# A minibinder against an Actinomycetes endo-beta-N-acetylglucosaminidase

The surface covered by the binder consisted largely of loops, with an exposed phenylalanine and a tyrosine set among polar and charged side chains. It belonged to mannosyl-glycoprotein endo-beta-N-acetylglucosaminidase from Actinomycetes.

Target sequence: MPDAAVPAAQCTLPGSGFTLTGEQITNARIIAQIALDRGLPQRAVVIALATAMQESRLRNIDYGDRDSLGLFQQRPSQGWGTPQQVQDPAYAAGKFYDHLVQVPDWPTRRLTDAAQIVQRSGFPEAYQKHEVMAVELAAALAHGDLACS

Starting minibinder, 83 residues: QSIYGVSFAELEAVYESDEASFAENLARLLRENGVAKSDAQIKRIAAALFGESESIFLGFIRRQLEAARAARSGGSSKKKAKQ

In each round, a script made one or more replacements in the best design so far. All structures and outcomes were computed predictions, and none was measured in a laboratory.

In the starting model, binder helices 1 and 4 met around target Phe123. The binder loop leading into helix 4, Gly51 to Ser53, ran along target residues Glu55 to Arg59, while helix 4 also reached target Ile61, Tyr63 and Asp65.

## The contacts around target Phe123 and Tyr63

Round 1 tested Glu54Leu, which gave a large predicted loss. Binder Glu54, at the start of helix 4, had hydrogen-bonded to the backbone of target Gly122 and rested against target Phe123. The variant could not be placed reliably on the target. A leucine side chain can pack but cannot hydrogen-bond, which suggested that the polar group mattered.

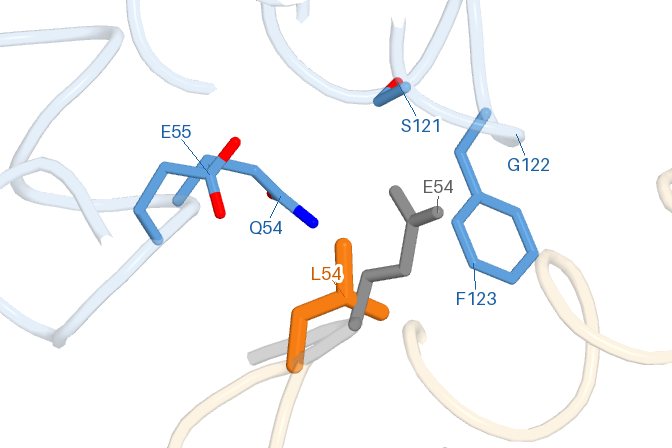
Glu54Leu is shown near target Gln54, Gly122 and Phe123, with the old side chain in gray, the new one in orange and target residues in blue. These views use one predicted model apiece and draw its polar contacts as dashes; the description keeps to bonds found in a majority of the models.

In round 2, Leu11Gln + Glu12Gly + Tyr15Phe was predicted to weaken binding greatly. On binder helix 1, Glu12 and Tyr15 had lain against target Phe123, which binder Leu11 only grazed. No dependable complex emerged. Glycine removes a side chain and tends to destabilize helices, but its effect could not be separated from the others.

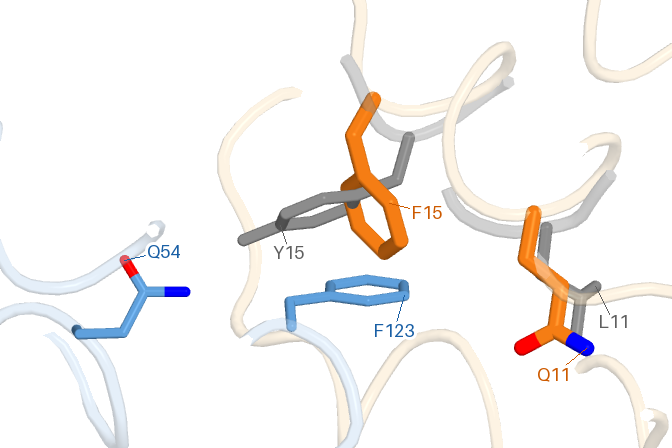
Leu11Gln + Tyr15Phe appears beside target Gln54 and Phe123, with the variant superimposed on the earlier design's pose.

With Ile56Val in round 3, predicted affinity decreased. Binder Ile56, in helix 4, had made nonpolar contact with target Ile61 and Tyr63. Valine is one carbon smaller and may have filled that space less well in this design, although its placement was too uncertain to tell.

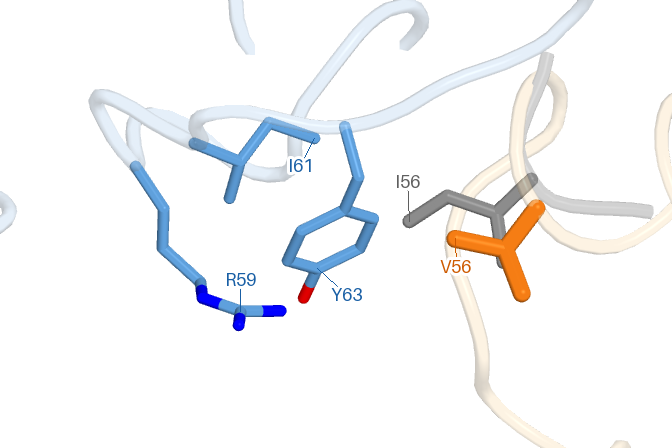
Ile56Val is drawn with target Arg59, Ile61 and Tyr63.

Glu54Met, in round 4, underperformed severely in silico and left the binding mode unresolved. Methionine is flexible and close to glutamate in length, but offers neither its charge nor a good substitute for its hydrogen bond to target Gly122. As with leucine, nonpolar bulk appeared insufficient.

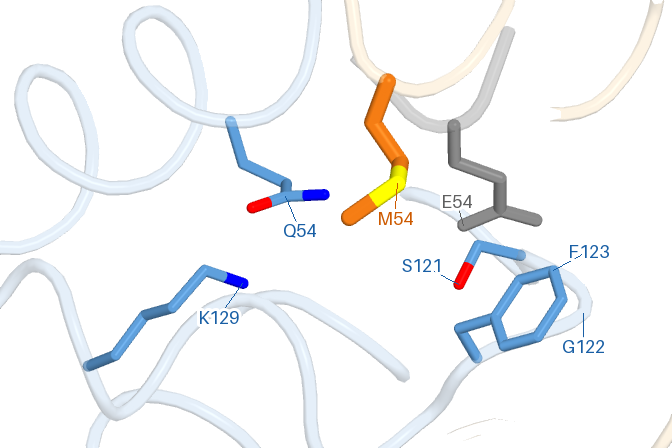
Glu54Met is shown among target Gln54, Gly122, Phe123 and Lys129.

## The binder loop beside target Glu55

Round 5 combined Gly51Ala + Ser53Val + Leu58Val, for a large predicted loss. The backbone of binder Gly51 had hydrogen-bonded to target Arg57, binder Ser53 had bonded to the backbone of target Glu55, and binder Leu58 had leaned on target Asp65 and Phe123. The variant had no credible docked arrangement. A stiffer loop, the missing hydroxyl or reduced packing could each have contributed.

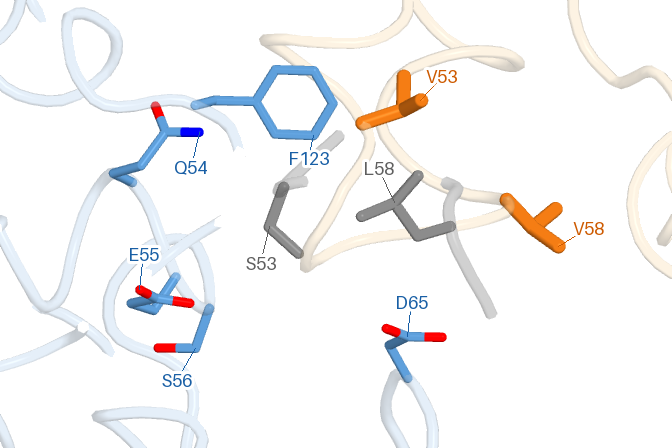
Ser53Val + Leu58Val is drawn with target Glu55, Ser56, Asp65 and Phe123.

In round 6, Leu11Gly + Ser53Leu + Glu54Asp was predicted to be very harmful, and no trustworthy complex resulted. It removed the binder hydroxyl beside target Glu55, shortened the acid that had reached target Gly122, and put glycine in helix 1 near target Phe123. No single cause was isolated, and the starting sequence remained the best design so far.

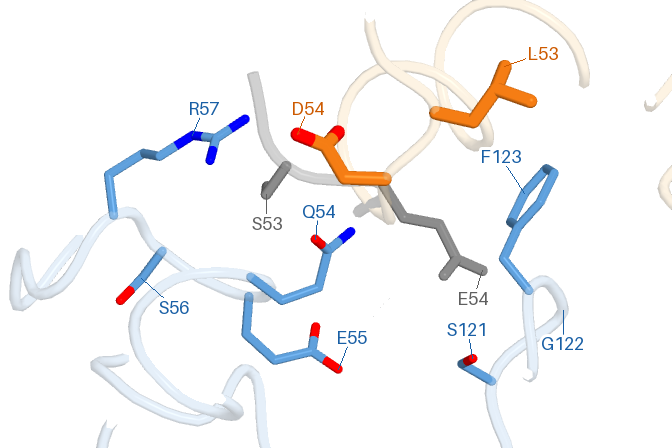
Ser53Leu + Glu54Asp appears with target Glu55, Ser56, Arg57, Gly122 and Phe123.

## Binder helix 1 and the amino terminus

Round 7 tested Ile3Leu + Phe8Tyr + Glu12Asp, which gave a large predicted gain and was carried forward. Binder Ile3, in a loop, had lacked a consistent partner, whereas Leu3 lay against target Phe123. The ring at binder position 8 moved from target Gly122 to target Phe123 and Ala126. Binder position 12 exchanged packing against target Phe123 for a salt bridge with target Lys129.

The whole binder also shifted. Its Glu52 gained a hydrogen bond and packing with target Tyr63, and its Glu54 now rested on target Gln54 instead of target Phe123. Binder Tyr15 left that phenylalanine too, and binder Ser55 lost its backbone hydrogen bond to target Asp65. Covering the phenylalanine with leucine and tyrosine while pairing an acid with lysine plausibly suited the surface better, but the credit belonged to the combination.

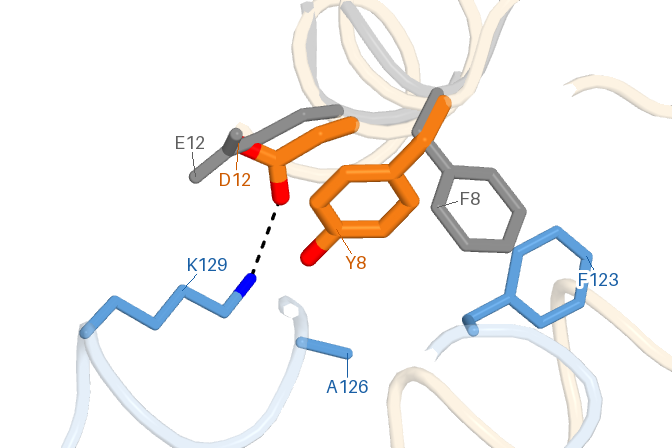
Phe8Tyr + Glu12Asp is shown with target Phe123, Ala126 and Lys129, with the old binder superimposed on the new pose.

## Binder helix 4 and the approach to target Tyr63

Predicted affinity decreased sharply with Glu52Gln in round 8. Binder Glu52 had formed a salt bridge with target Arg59 alongside its contacts with target Tyr63, and the variant could not be positioned with confidence. Because glutamine keeps the size and some hydrogen-bonding ability, the lost negative charge was the likeliest cause.

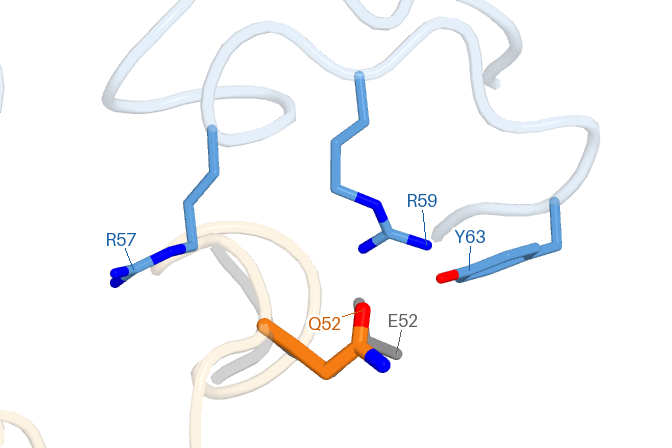
Glu52Gln is drawn near target Arg57, Arg59 and Tyr63, with the variant overlaid on the earlier design's pose.

Round 9, Glu54Lys + Ile56Tyr + Leu58Phe, underperformed by a wide margin in silico, with no reliable binding geometry. Binder Glu54 had by then been hydrogen-bonded to target Gln54 and paired with target Lys129, so a lysine there may have been repelled. The larger rings may also have crowded target Ile61, Tyr63 and Phe123, where the binder's aliphatic side chains had sat.

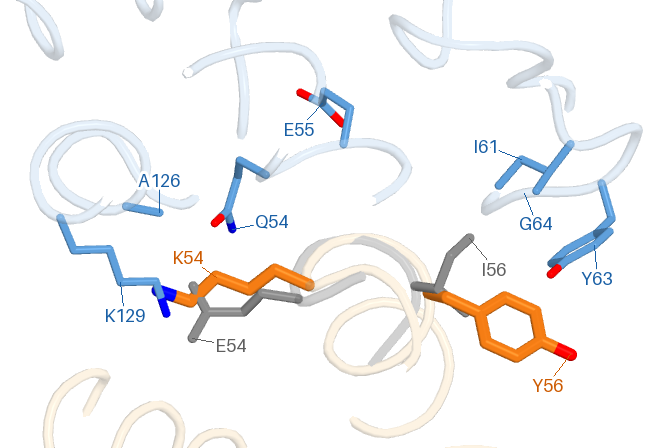
Glu54Lys + Ile56Tyr appears with target Gln54, Ile61, Tyr63 and Lys129, with the variant overlaid on the earlier design's pose.

In round 10, Ile56Val was predicted to strengthen binding, and it joined the best design so far. Binder Val56 stayed against target Tyr63 but lost isoleucine's contact with target Ile61, so the contacts did not explain the gain. The same replacement had been unfavorable in round 3, suggesting that its effect depended on the sequence or shifted pose inherited from round 7.

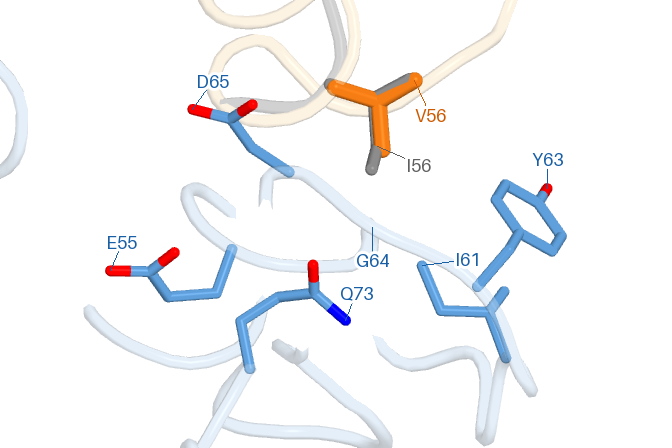
Ile56Val is shown among target Glu55, Ile61, Tyr63, Asp65 and Gln73.

Leu58Ala brought a large predicted loss in round 11. Binder Leu58 had pressed against target Phe123 from helix 4, and the alanine variant found no well-defined placement. A methyl group was probably too short to help cover the ring.

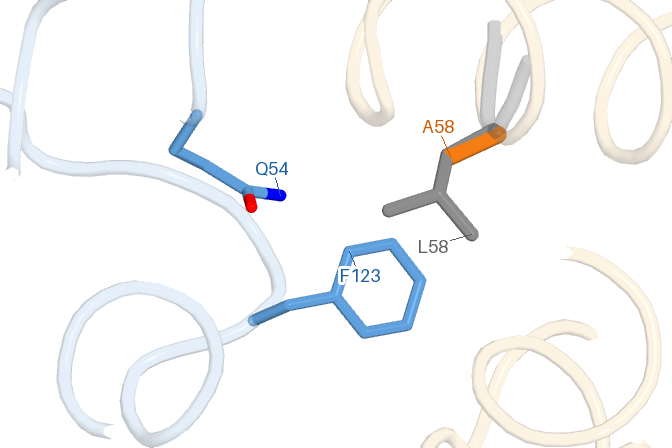
Leu58Ala is drawn beside target Gln54 and Phe123, with the variant superimposed on the earlier design's pose.

## The face toward target Lys129

In round 12, Tyr15Leu was predicted to be very harmful, leaving the complex uncertain. Binder Tyr15 had only brushed target Arg57 and Lys129, too little to account for the result. The ring may instead have supported the binder's own fold.

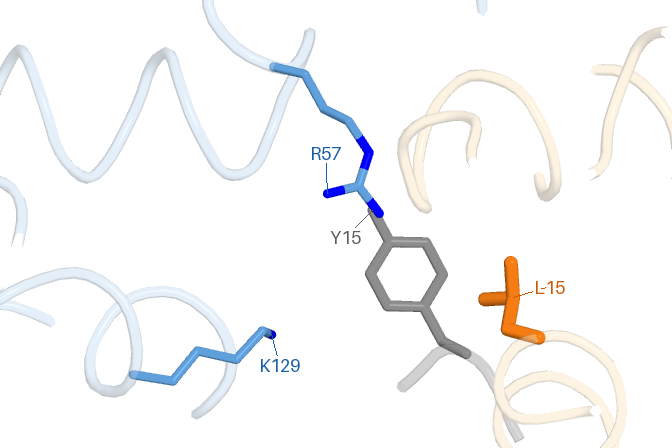
Tyr15Leu appears beside target Arg57 and Lys129.

Round 13 introduced Asp12Glu + Glu16Gln + Ser55Val, and predicted affinity decreased steeply. Binder Asp12 and Glu16 had both formed salt bridges with target Lys129, while binder Ser55 had hydrogen-bonded to target Glu55 and the backbone of target Gln54. No new contacts could be assigned reliably. Lengthening one acid, neutralizing the other or putting a branched nonpolar group in the serine's polar niche could each have been responsible.

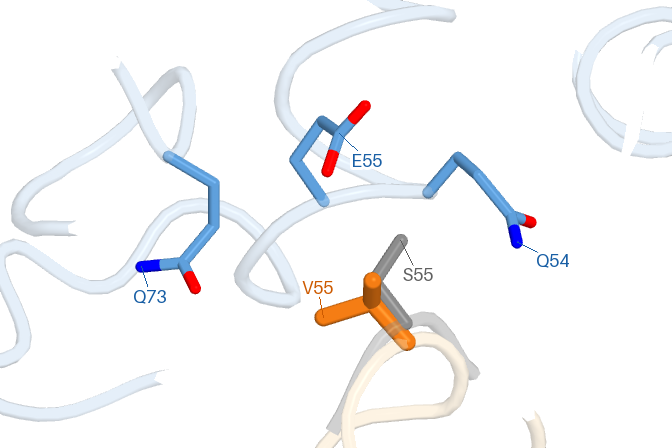
Ser55Val is shown with target Gln54, Glu55 and Gln73.

## The target loop from Ser56 to Tyr63

Ser2Thr + Glu52Gln + Val56Asp, in round 14, was predicted to weaken binding greatly. The binder adopted a different pose, in which its Gln52 merely grazed target Ala142, in place of the glutamate's contacts with target Arg59 and Tyr63. Binder Ser2 had skimmed target Phe123 and binder Val56 had rested on target Tyr63, but neither successor kept a stable partner. Glu52Gln had been damaging alone and may have sufficed, although a charge at nonpolar position 56 could have added to the loss.

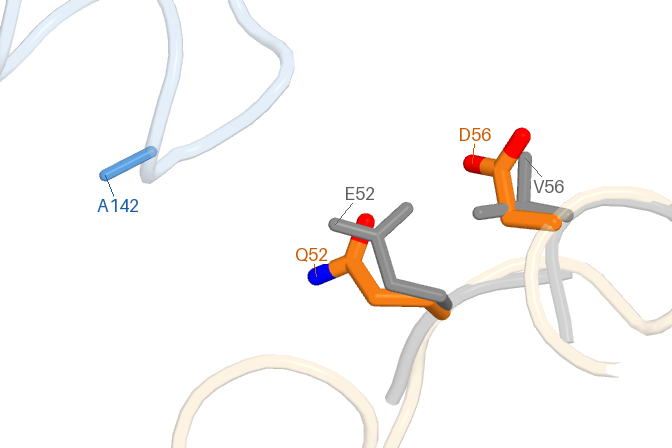
Glu52Gln + Val56Asp is drawn with target Ala142, with the old binder overlaid on the new pose.

In round 15, Ser53Tyr underperformed heavily in silico and yielded no convincing complex. Binder Ser53 had fitted against target Ser56 and Arg57 while hydrogen-bonding to the backbone of target Glu55. Tyrosine also carries a hydroxyl, but at the end of a ring that was probably too large for this space.

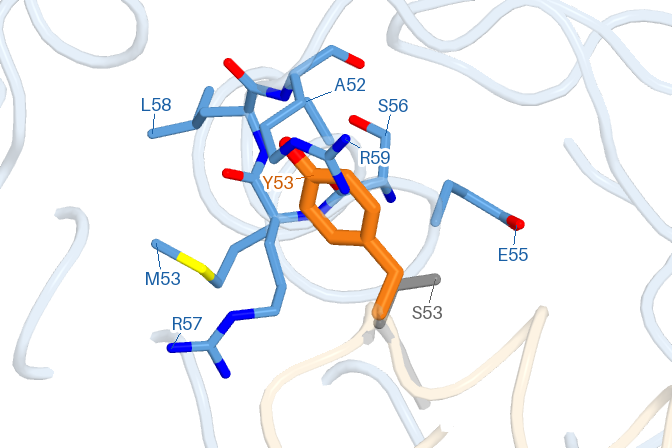
Ser53Tyr appears among target Glu55, Ser56, Arg57 and Arg59, with the variant superimposed on the earlier design's pose.

## The patch at target Phe123 and Ala126

Round 16 tested Tyr8Trp, which was predicted to be harmless but offered no clear gain and was not kept. Binder Trp8 lay against target Phe123 and Ala126 just as the tyrosine had, suggesting room for a larger ring without a need for one.

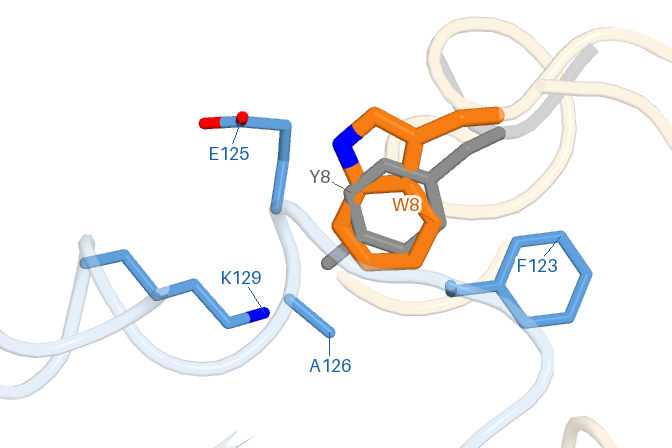
Tyr8Trp is shown with target Phe123, Glu125, Ala126 and Lys129.

## The interface as a whole

The best design overall was that of round 10, carrying Ile3Leu + Phe8Tyr + Glu12Asp + Ile56Val. It far outperformed the starting design in silico, and its interface was predicted with confidence.

Final sequence: QSLYGVSYAELDAVYESDEASFAENLARLLRENGVAKSDAQIKRIAAALFGESESVFLGFIRRQLEAARAARSGGSSKKKAKQ

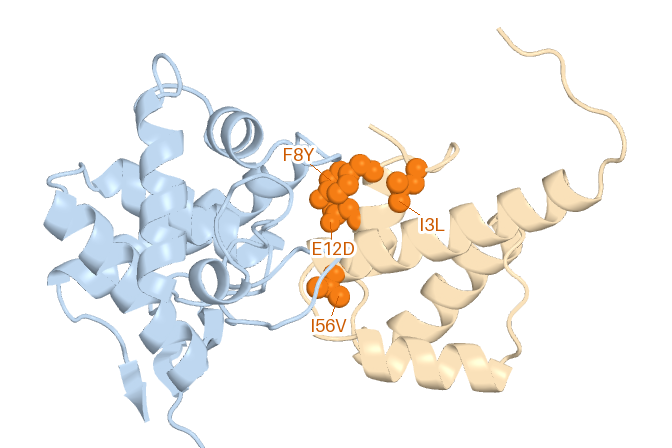
The whole final complex is shown with the target in pale blue, the binder in pale orange and the side chains that differ from the start as orange spheres.

The predictions favored a nonpolar cover for target Phe123, supplied by binder Leu3, Tyr8, Leu11 and Leu58, with tryptophan an acceptable alternative at position 8. Against target Tyr63 they favored an aliphatic residue at binder position 56, with valine preferred to isoleucine only after the round 7 replacements.

Around these patches, the favored design matched the target's charges. Binder Glu52 paired with target Arg59, and binder Asp12, Glu16 and Glu54 with target Lys129. Binder Arg62 and Arg63, which were never varied, paired with target Asp65, although the former also lay near the like charge of target Arg66. Small binder residues, Gly51, Ser53 and Ser55, hydrogen-bonded along the target stretch from Gln54 to Arg57.

The binder changes that the predictions most clearly advised against were neutralizing Glu52, making Glu54 nonpolar, placing a bulky ring at position 53, trimming Leu58 to alanine and exchanging Tyr15 for leucine. In these models, the target was best served by a binder that covered its exposed rings, met its Arg59 and Lys129 with acids, and kept side chains small beside its backbone.